# An antibody Fv against a Bradyrhizobium biotin carboxyl carrier protein

A phenylalanine in a loop supplied the only aromatic ring on a face otherwise built largely of strands, with small hydrophobic residues set among charged ones. That face belonged to the target, the biotin carboxyl carrier protein subunit of acetyl-CoA carboxylase from Bradyrhizobium. All structures and binding effects described here were computed, and none was tested by experiment.

Target sequence: MLMVETRIVAELSGRIISLSVGVGDKVGEGQEVAVVEAMKMEIPLASPVSGVVVGVFCQPDEMVSEGAPILSIKFASEEGSHDA

Starting Fv: VH: EVQLQESGPSLVKPSQTLSLTCSVTGDSKSSGVLSWIRKFPGNKLEYMGYILVEDMTFYHPSLKSRISITRDTSKNQHYLQLSSVTTEDTATYYCANIDGIYWGEGTLVTVSA VL: DIVLTQSPATLSVTPGDSVSLSCRASQSIYDYLHWYQQKSHESPRLLIKYASFLMSGIPSRFSGSGSGTDFTLSINSVETEDFGMYFCQQGRVDPWTFGGGTKLEIK

Modelled complex:
């Protein structure tokens, strides 16, 4: 097993409504970790893996651009995963 | 804000164990997730390893037989132990948050007879 | 281990010049390449994460680009406080590794 990092990014420019996790927290695959408001919709973001949060790059109420990193997760993988 | 400070002896003899402490103040969540990095003479940097929640650790493969990274969450302290040191372990040792945003000031450890 | 090769090893410039520093990885690390600055007697300072994401508090004259194996740190109009060492670091897989550094010095 290799320890690898994956990243959750803003799919669209928007405003961070909430962050449910911080650096050091364990997360499960499919666990909601953030909510972003874009185009008047609240879009939940979920972890694609089970792992540990190793970076948080935004705060609630912050505007983020499309592609901006929101948080990163370190996990064990047989082969590396690519974040979206 | 998070502040990190390394402490420990500045001189260690070959074959002994190098022991360092990283004291963390500020954000309590990040105090449990730290890495250790060293800078050799000649400006080479090496990630030595890190510790995550529930004491999950990763060690650089070249160090795995000699390194231990631990913590005491009640004291907000992290510890590095490196056994069987040689002069090639002479370096400035840093602790840093796992994301690389906050670094300690670094402490020079010299291994010499 | 993923080897990061930085070039040039030393770059001598006059304040006001614009410069580019290269970092090349031995295998694809996608965009998991980060840039640090380290001045004499200071700790490393994170400038850029994920090849191009400029960290808060870092002057906009710094920018990064690249993906896969080839990465560039650019400094538009170098200022006197920019002289020092620059390191790239990959964060894709363990062990995380650093490049050998580029020294930016005054001509």
């Amino acid at each position: 097993m290799l320890m690898v990092e994956t990243r959750i990014v803003a799919e669209l420019s928007g405003r961070i409504i909430s962050l449910s996790v911080g650096v050091g927290d364990k997360v499960g695959e499919g666990q909601e970790v953030a909510v972003v408001e874009a185009m008047k919709m609240e879009i939940p973001l979920a972890s694609p893996v089970s792992g540990v949060v190793v970076g948080v790059f935004c705060q609630p109420d912050e505007m983020v651009s499309e592609g901006a990193p929101i948080l990163s997760i370190k996990f064990a993988s047989e082969e590396g995963s690519h974040d979206a | 804000e998070v502040q990190l400070q390394e402490s420990g002896p500045s001189l260690v003899k070959p074959s002994q164990t190098l022991s360092l402490t990283c004291s963390v103040t500020g954000d309590s969540k990040s105090s449990g997730v730290l890495s250790w990095i060293r800078k050799f003479p000649g400006n080479k940097l090496e990630y030595m390893g890190y510790i995550l929640v529930e004491d999950m650790t990763f060690y650089h493969p070249s160090l795995k037989s000699r390194i231990s990274i631990t913590r005491d969450t009640s004291k907000n302290q992290h510890y590095l132990q490196l056994s069987s040191v040689t002069t090639e372990d002479t370096a400035t040792y840093y602790c840093a948050n796992i994301d690389g945003i906050y670094w300690g000031e670094g402490t020079l450890v010299t291994v010499s007879a | 281990d993923i080897v990061l090769t930085q070039s040039p090893a030393t770059l001598s410039v006059t304040p006001g010049d614009s410069v580019s520093l290269s970092c090349r990885a031995s295998q694809s690390i996608y965009d998991y390449l980060h840039w640090y600055q380290q001045k004499s007697h200071e700790s490393p300072r994170l400038l850029i994460k994920y090849a191009s994401f400029l960290m808060s508090g870092i002057p906009s004259r710094f920018s990064g680009s690249g993906s896969g194996t080839d990465f560039t740190l650019s400094i538009n109009s170098v200022e006197t406080e920019d002289f020092g060492m620059y390191f790239c670091q990959q964060g894709r897989v363990d062990p995380w590794t650093f490049g050998g550094g580029t020294k930016l010095e005054i001509k």

Positions were numbered sequentially along each chain, without an antibody numbering scheme. In the starting model, the heavy chain covered target V23 to K26, V52 and V54. The light chain lay against target M3 to R7, the phenylalanine F57, P69 and the C-terminal tail. Both chains reached target K74. Each variant was made from the incumbent, the best design up to that point, and compared with it.

## The CDR3 loops around target V54 and K74

Changing I to W at position 98 of the heavy chain left the ranking about level. The isoleucine in CDR-H3 had rested against target V54, and the larger indole reached both V54 and K74. Heavy Y50 and light W96 lost their own contacts with that lysine, so the tryptophan may simply have traded one set of contacts for another. The starting design remained the incumbent.

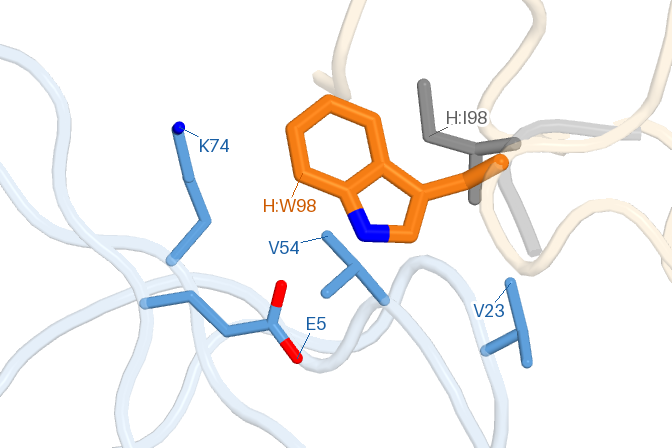
Heavy I to W at position 98 with target E5, V23, V54 and K74, showing the old side chain in gray, the new one in orange and target residues in blue. Each close-up shows one of several predicted models, with close polar atoms joined by dashes; the description keeps to bonds found in a majority of the models.

The substitution D to Y at position 94 of the light chain ranked far worse. This CDR-L3 aspartate had formed a salt bridge with target K74, and it had both touched target M3 and shared a backbone hydrogen bond with it. With tyrosine, the complex could not be modeled with confidence. Losing the charge and adding a bulky ring could each have contributed, and the aspartate was kept.

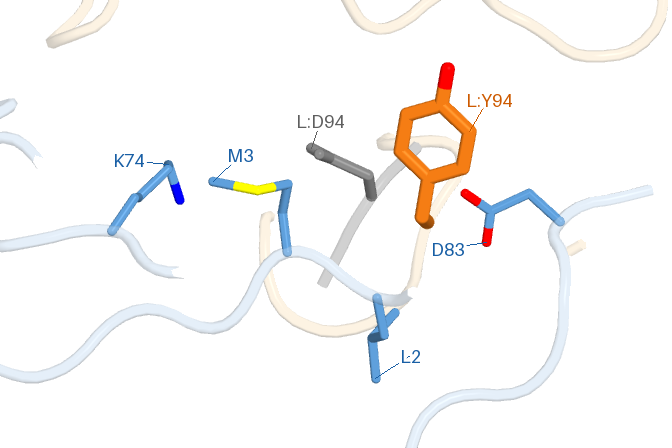
Light D to Y at position 94, with target L2, M3, K74 and D83.

With I to M at position 98 of the heavy chain, binding was predicted to strengthen. Methionine kept the contact with target V54, while the adjacent heavy D99 gained a backbone hydrogen bond to V54 and a contact with target G55. Light R92 lost a hydrogen bond to the backbone of target E5. A flexible, unbranched side chain may have let CDR-H3 settle along the target strand more easily than isoleucine did. This variant became the incumbent.

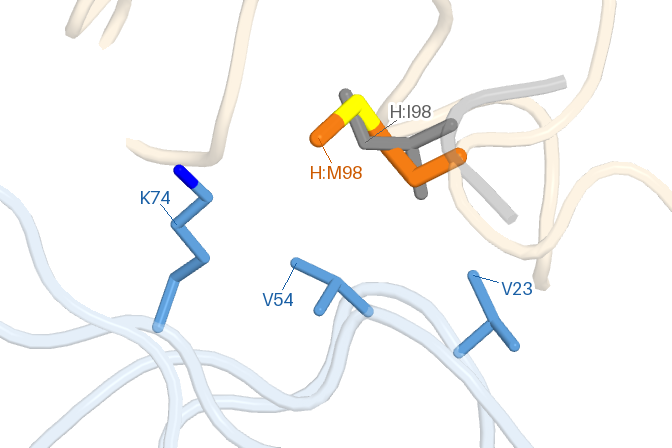
Heavy I to M at position 98, with target V23, V54 and K74.

## The loops at target F57, P69 and V23

Replacing F with L at position 53 of the light chain gave a variant that ranked worse. The CDR-L2 phenylalanine had lain across target A68 and P69, whereas leucine reached only the proline. Flat aromatic rings stack well against proline, and the smaller branched side chain apparently covered less of this loop. Phenylalanine stayed.

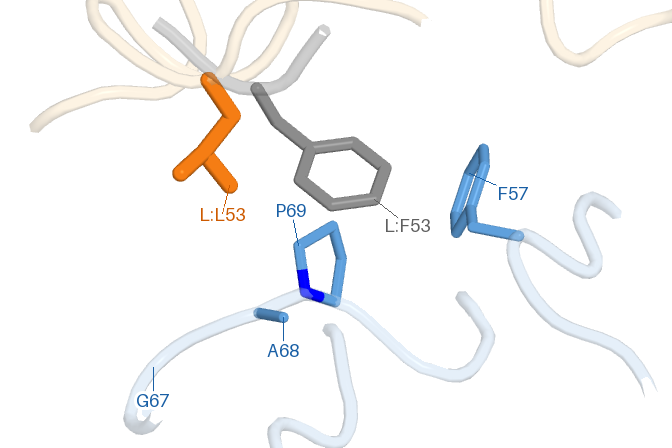
Light F to L at position 53, with target F57, G67, A68 and P69.

For D to M at position 99 of the heavy chain, predicted binding was essentially unchanged. The aspartate had made the backbone hydrogen bond to target V54 and touched G55 and F57. Methionine gave up that bond but ran along target G55, V56 and F57. Light Y32 also gained contacts with target T6 and the R7 backbone, and light R92 with target V4. The gains and the loss seemed to cancel, and the incumbent stood.

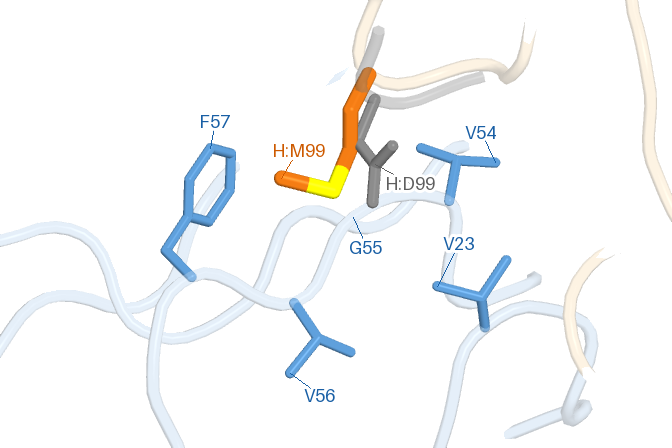
Heavy D to M at position 99, with target V23, V54, G55, V56 and F57.

A variant with S to A at position 30 of the heavy chain ranked about even with the incumbent. The CDR-H1 serine had only grazed target V23, and alanine had no lasting contact with the target. The hydroxyl appeared to contribute little at this edge of the site. The substitution was not carried forward.

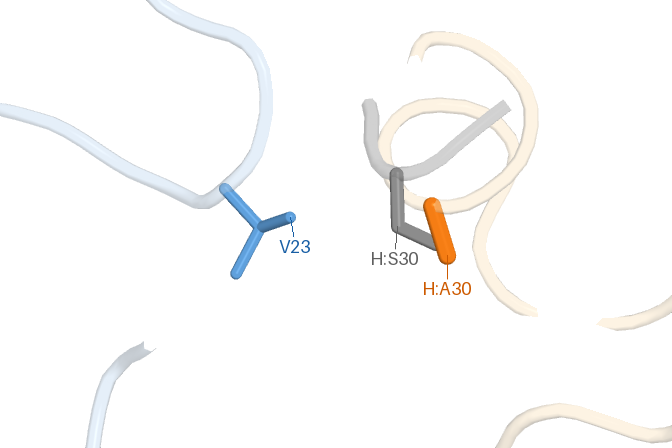
Heavy S to A at position 30, beside target V23.

Binding was predicted to weaken with D to F at position 99 of the heavy chain. The ring touched target F57 but lost the aspartate's contact with G55 and its backbone bond to V54. New light-chain contacts with target L2, M3 and E5 did not make up the difference. Methionine had lost the same bond without penalty while following the strand, which suggested that a rigid ring fitted this stretch less well than a flexible chain. Aspartate was retained.

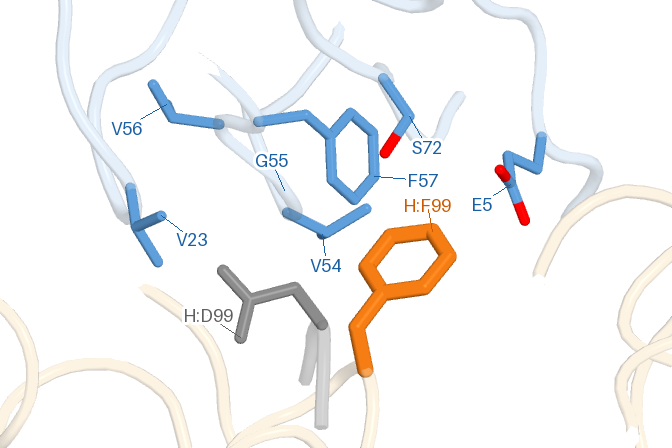
Heavy D to F at position 99, with target E5, V23, V54, G55, V56, F57 and S72.

## CDR-L3 and the target's tail

The substitution R to N at position 92 of the light chain ranked better. In the incumbent, the arginine had no persistent partner on the target. Asparagine formed a hydrogen bond with target H82 in the C-terminal tail, and light Y32 gained both a hydrogen bond and a packing contact with the same histidine. A short neutral amide may have left more room for the tail than a long charged side chain. This variant took over as the incumbent.

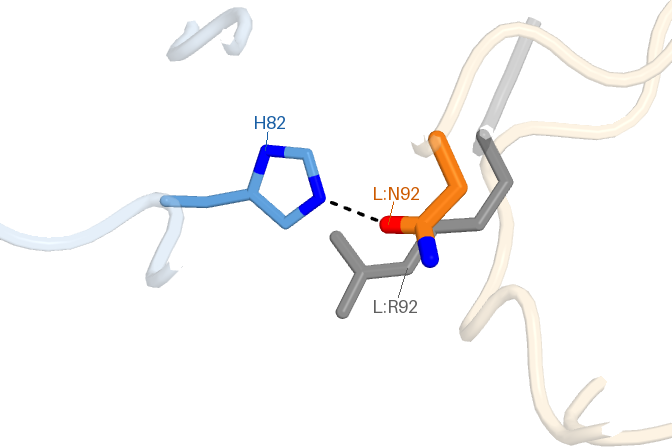
Light R to N at position 92, beside target H82.

## CDR-L2 over target P69

Going from F to G at position 53 of the light chain was predicted to weaken binding sharply. Glycine removed the whole side chain that had covered target A68 and P69, and no reliable bound arrangement emerged. Since leucine had kept part of that cover and cost less, the loop probably needed a substantial side chain over it, although added backbone flexibility could also have mattered. The variant was dropped.

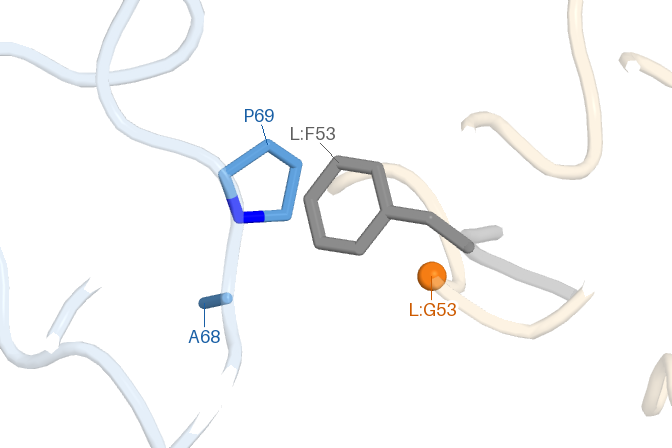
Light F to G at position 53, with target A68 and P69.

The variant carrying Y to L at position 50 of the light chain ranked far below the incumbent. This tyrosine had hydrogen-bonded to target E5 and nestled among E5, R7, F57 and P69, linking the N-terminal strand to two loop residues. Leucine offered neither a hydroxyl nor a flat ring, and its placement on the target was too uncertain to interpret. The two losses could not be separated, and tyrosine stayed.

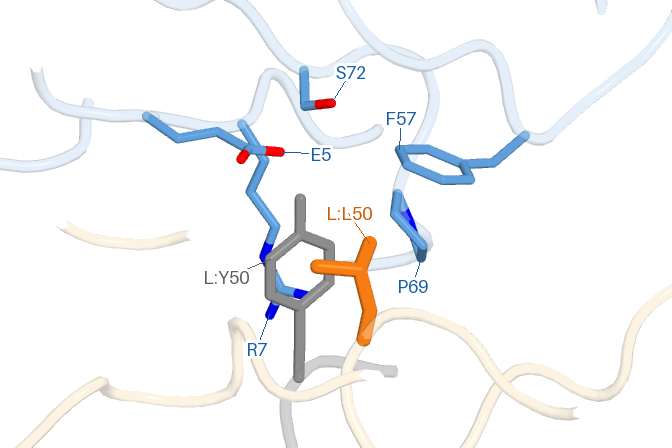
Light Y to L at position 50, with target E5, R7, F57, P69 and S72.

## Both sides of target K74

With D to N at position 94 of the light chain, the design ranked worse. Asparagine was nearly the same size as aspartate but carried no charge, and the salt bridge to target K74 disappeared with nothing in its place. Light Y32 also lost its hydrogen bond to target H82. Taken with the tyrosine variant, this suggested that the charge itself mattered and that extra bulk added a further cost. The incumbent was unchanged.

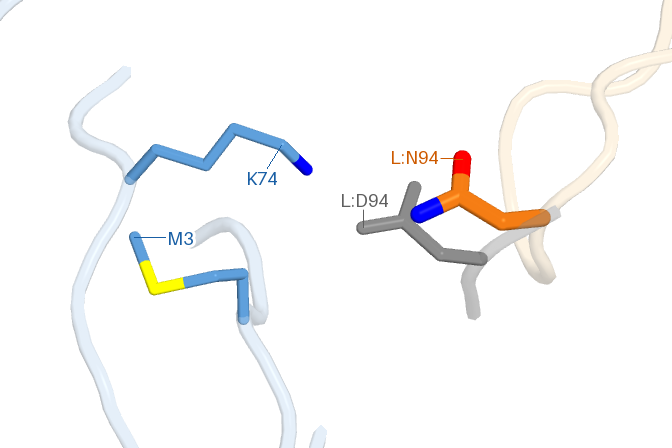
Light D to N at position 94, with target M3 and K74.

Substituting Y to G at position 50 of the heavy chain produced a large predicted weakening of binding. The CDR-H2 tyrosine had leaned against target K74, where an aromatic ring can shelter the lysine's long hydrocarbon stem. Glycine made no contact, and new contacts from heavy F58 to target K74 and heavy E54 to target K26 did not compensate. The ring may also have supported the surrounding antibody structure. It was kept.

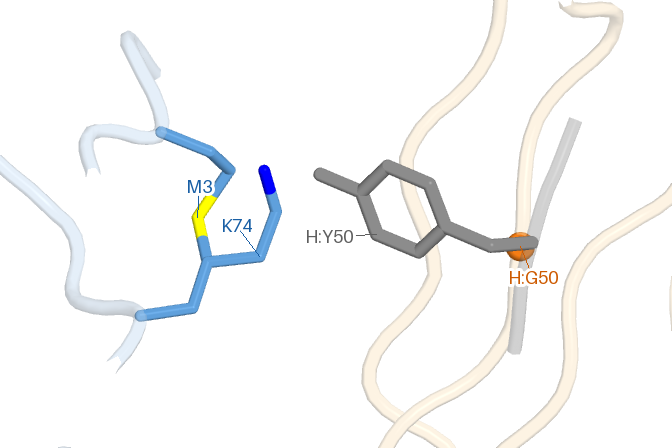
Heavy Y to G at position 50, with target M3 and K74.

## The light-chain rim

Exchanging M to A at position 55 of the light chain lowered the ranking. The methionine had only brushed target F57, and alanine did not reach it. Light F53 picked up target G67, while light N92 lost its bond to target H82. So faint a direct contact hardly explained the result, and a small shift in how the light chain sat was one possibility. Methionine remained.

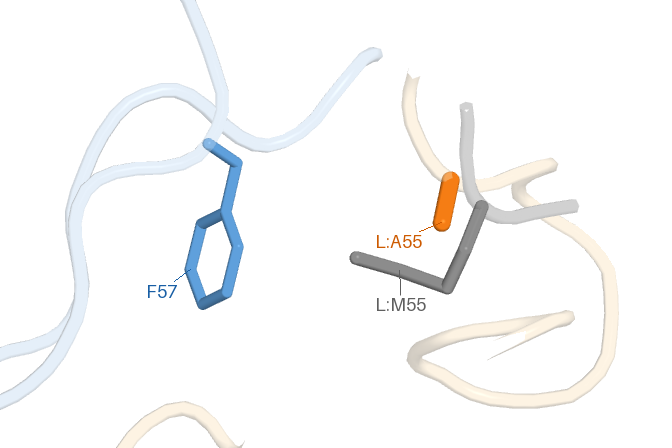
Light M to A at position 55, beside target F57.

The change V to S at position 93 of the light chain was predicted to strengthen binding. Neither the incumbent's valine nor the serine held a consistent contact with the target, so the contacts did not account for the gain. A small polar residue may have suited the CDR-L3 turn between light N92 and D94. The serine variant became the incumbent.

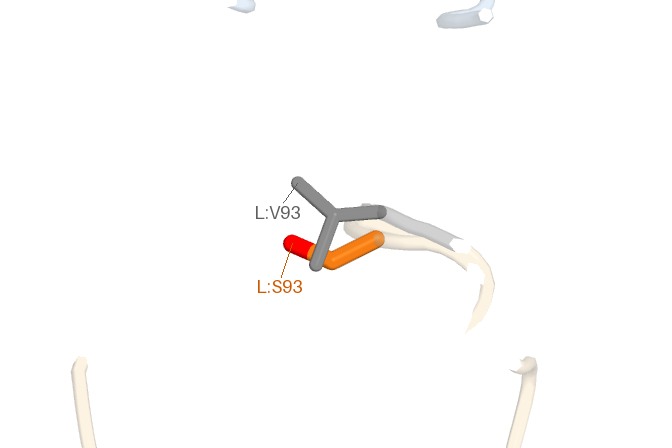
Light V to S at position 93, with no target residue near enough to be drawn.

A variant with Y to H at position 30 of the light chain ranked worse. The CDR-L1 tyrosine had rested against target H82, and histidine lost that contact. Its smaller, more polar ring probably offered the tail less surface to lie on. The substitution was set aside.

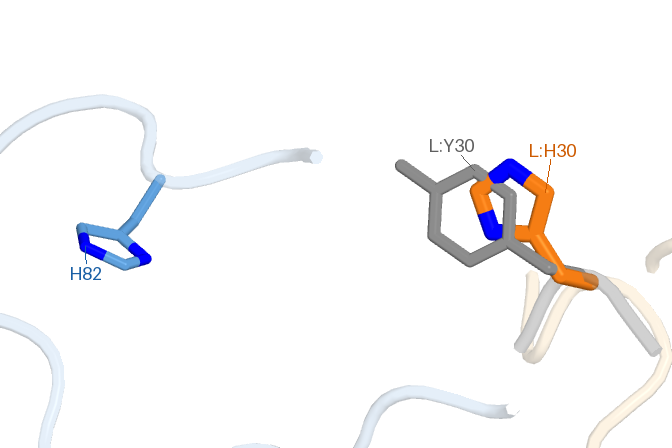
Light Y to H at position 30, beside target H82.

For F to D at position 53 of the light chain, the prediction was weaker binding. Like leucine, aspartate still touched target P69 but lost A68, and it also put a charge against a nonpolar patch. Across the three replacements, keeping some contact with the proline went with a smaller penalty than removing the side chain, but none matched the aromatic ring. The incumbent held.

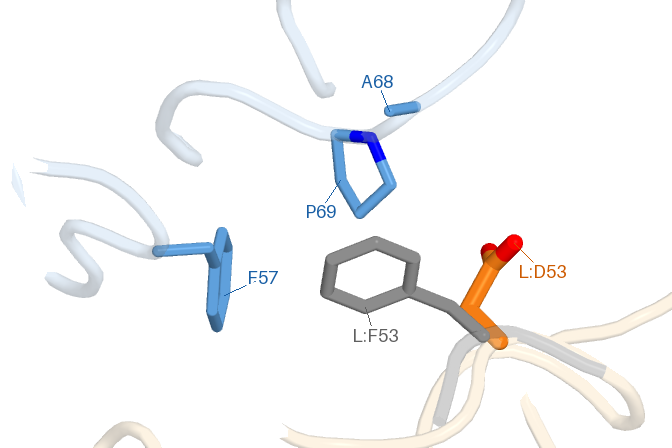
Light F to D at position 53, with target F57, A68 and P69.

## Heavy-chain loops along target K26, V52 and V54

Two heavy-chain substitutions made together, L to G at position 34 and V to P at position 53, ranked better. Position 34 had no regular contact with the target before or after, and proline touched target K26 and V52 just as valine had. The contacts therefore left the gain unexplained. Proline may have stiffened CDR-H2, or glycine may have eased packing beneath CDR-H1, but neither was tested alone. Both passed into the new incumbent.

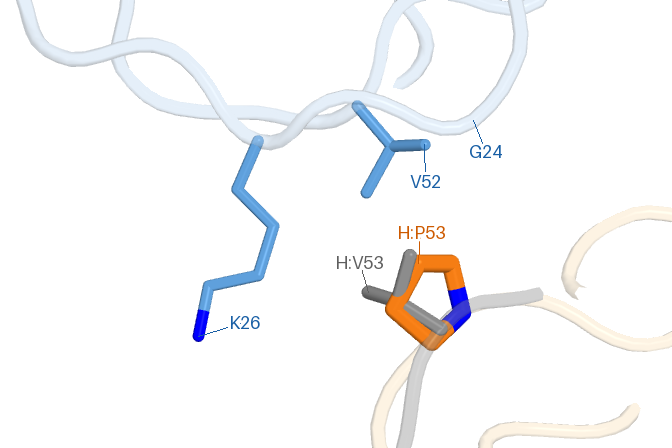
Heavy V to P at position 53, with target G24, K26 and V52.

Combining G to W at position 34 with M to L at position 98, both in the heavy chain, was predicted to weaken binding. Tryptophan, like glycine, stayed off the target. The incumbent's methionine had touched target V54 and K74, while leucine reached only V54. Heavy D99 lost its backbone bond to V54, and both heavy D99 and I101 lost target F57, although heavy V33 gained target V23 and light F53 gained F57. Either the bulky indole or the branched leucine could have displaced CDR-H3, and neither was adopted.

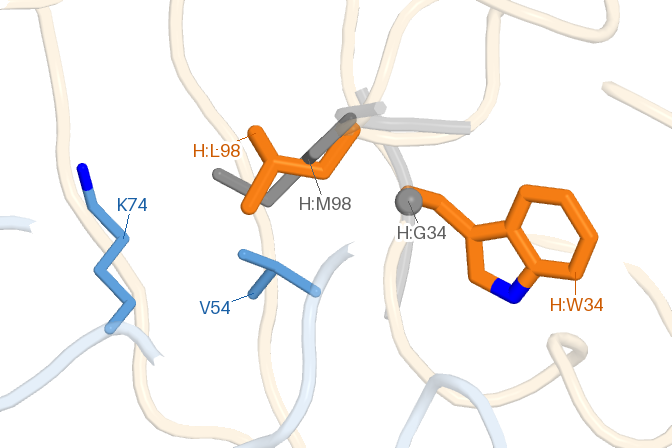
Heavy G to W at position 34 and M to L at position 98, with target V54 and K74.

## The assembled interface

The best design overall carried five substitutions: heavy L to G at position 34, V to P at position 53 and I to M at position 98, with light R to N at position 92 and V to S at position 93. It ranked far better than the starting design, and its interface was predicted with confidence.

Final Fv: VH: EVQLQESGPSLVKPSQTLSLTCSVTGDSKSSGVGSWIRKFPGNKLEYMGYILPEDMTFYHPSLKSRISITRDTSKNQHYLQLSSVTTEDTATYYCANMDGIYWGEGTLVTVSA VL: DIVLTQSPATLSVTPGDSVSLSCRASQSIYDYLHWYQQKSHESPRLLIKYASFLMSGIPSRFSGSGSGTDFTLSINSVETEDFGMYFCQQGNSDPWTFGGGTKLEIK

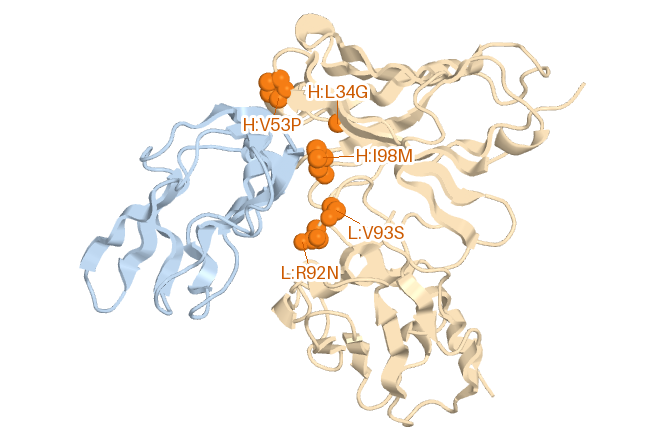
The whole final complex, with the target in pale blue, the binder in pale orange and the side chains that differ from the start as orange spheres.

## What the predictions favored on this target

The predictions favored three aromatic anchors: light Y50 among target E5, R7, F57 and P69, light F53 over target A68 and P69, and heavy Y50 against target K74. That lysine also called for a negative partner at light 94. Salt bridges from light D31 to target R7, heavy K29 to target D25 and heavy E54 to target K26 were present in both the starting and final models, but were never varied.

Along target V54 to F57, the models preferred flexible methionine at heavy 98 and accepted aspartate or methionine at heavy 99. Heavy G34 and P53 were favored as a pair. At the rim, small polar residues suited light 92 and 93, while light Y30 and M55 were best left in place. Contacts with target H82 did not persist in the final model, making the tail an uncertain anchor. The changes to avoid were shrinking the aromatic anchors, neutralizing or enlarging light D94, and putting phenylalanine at heavy 99.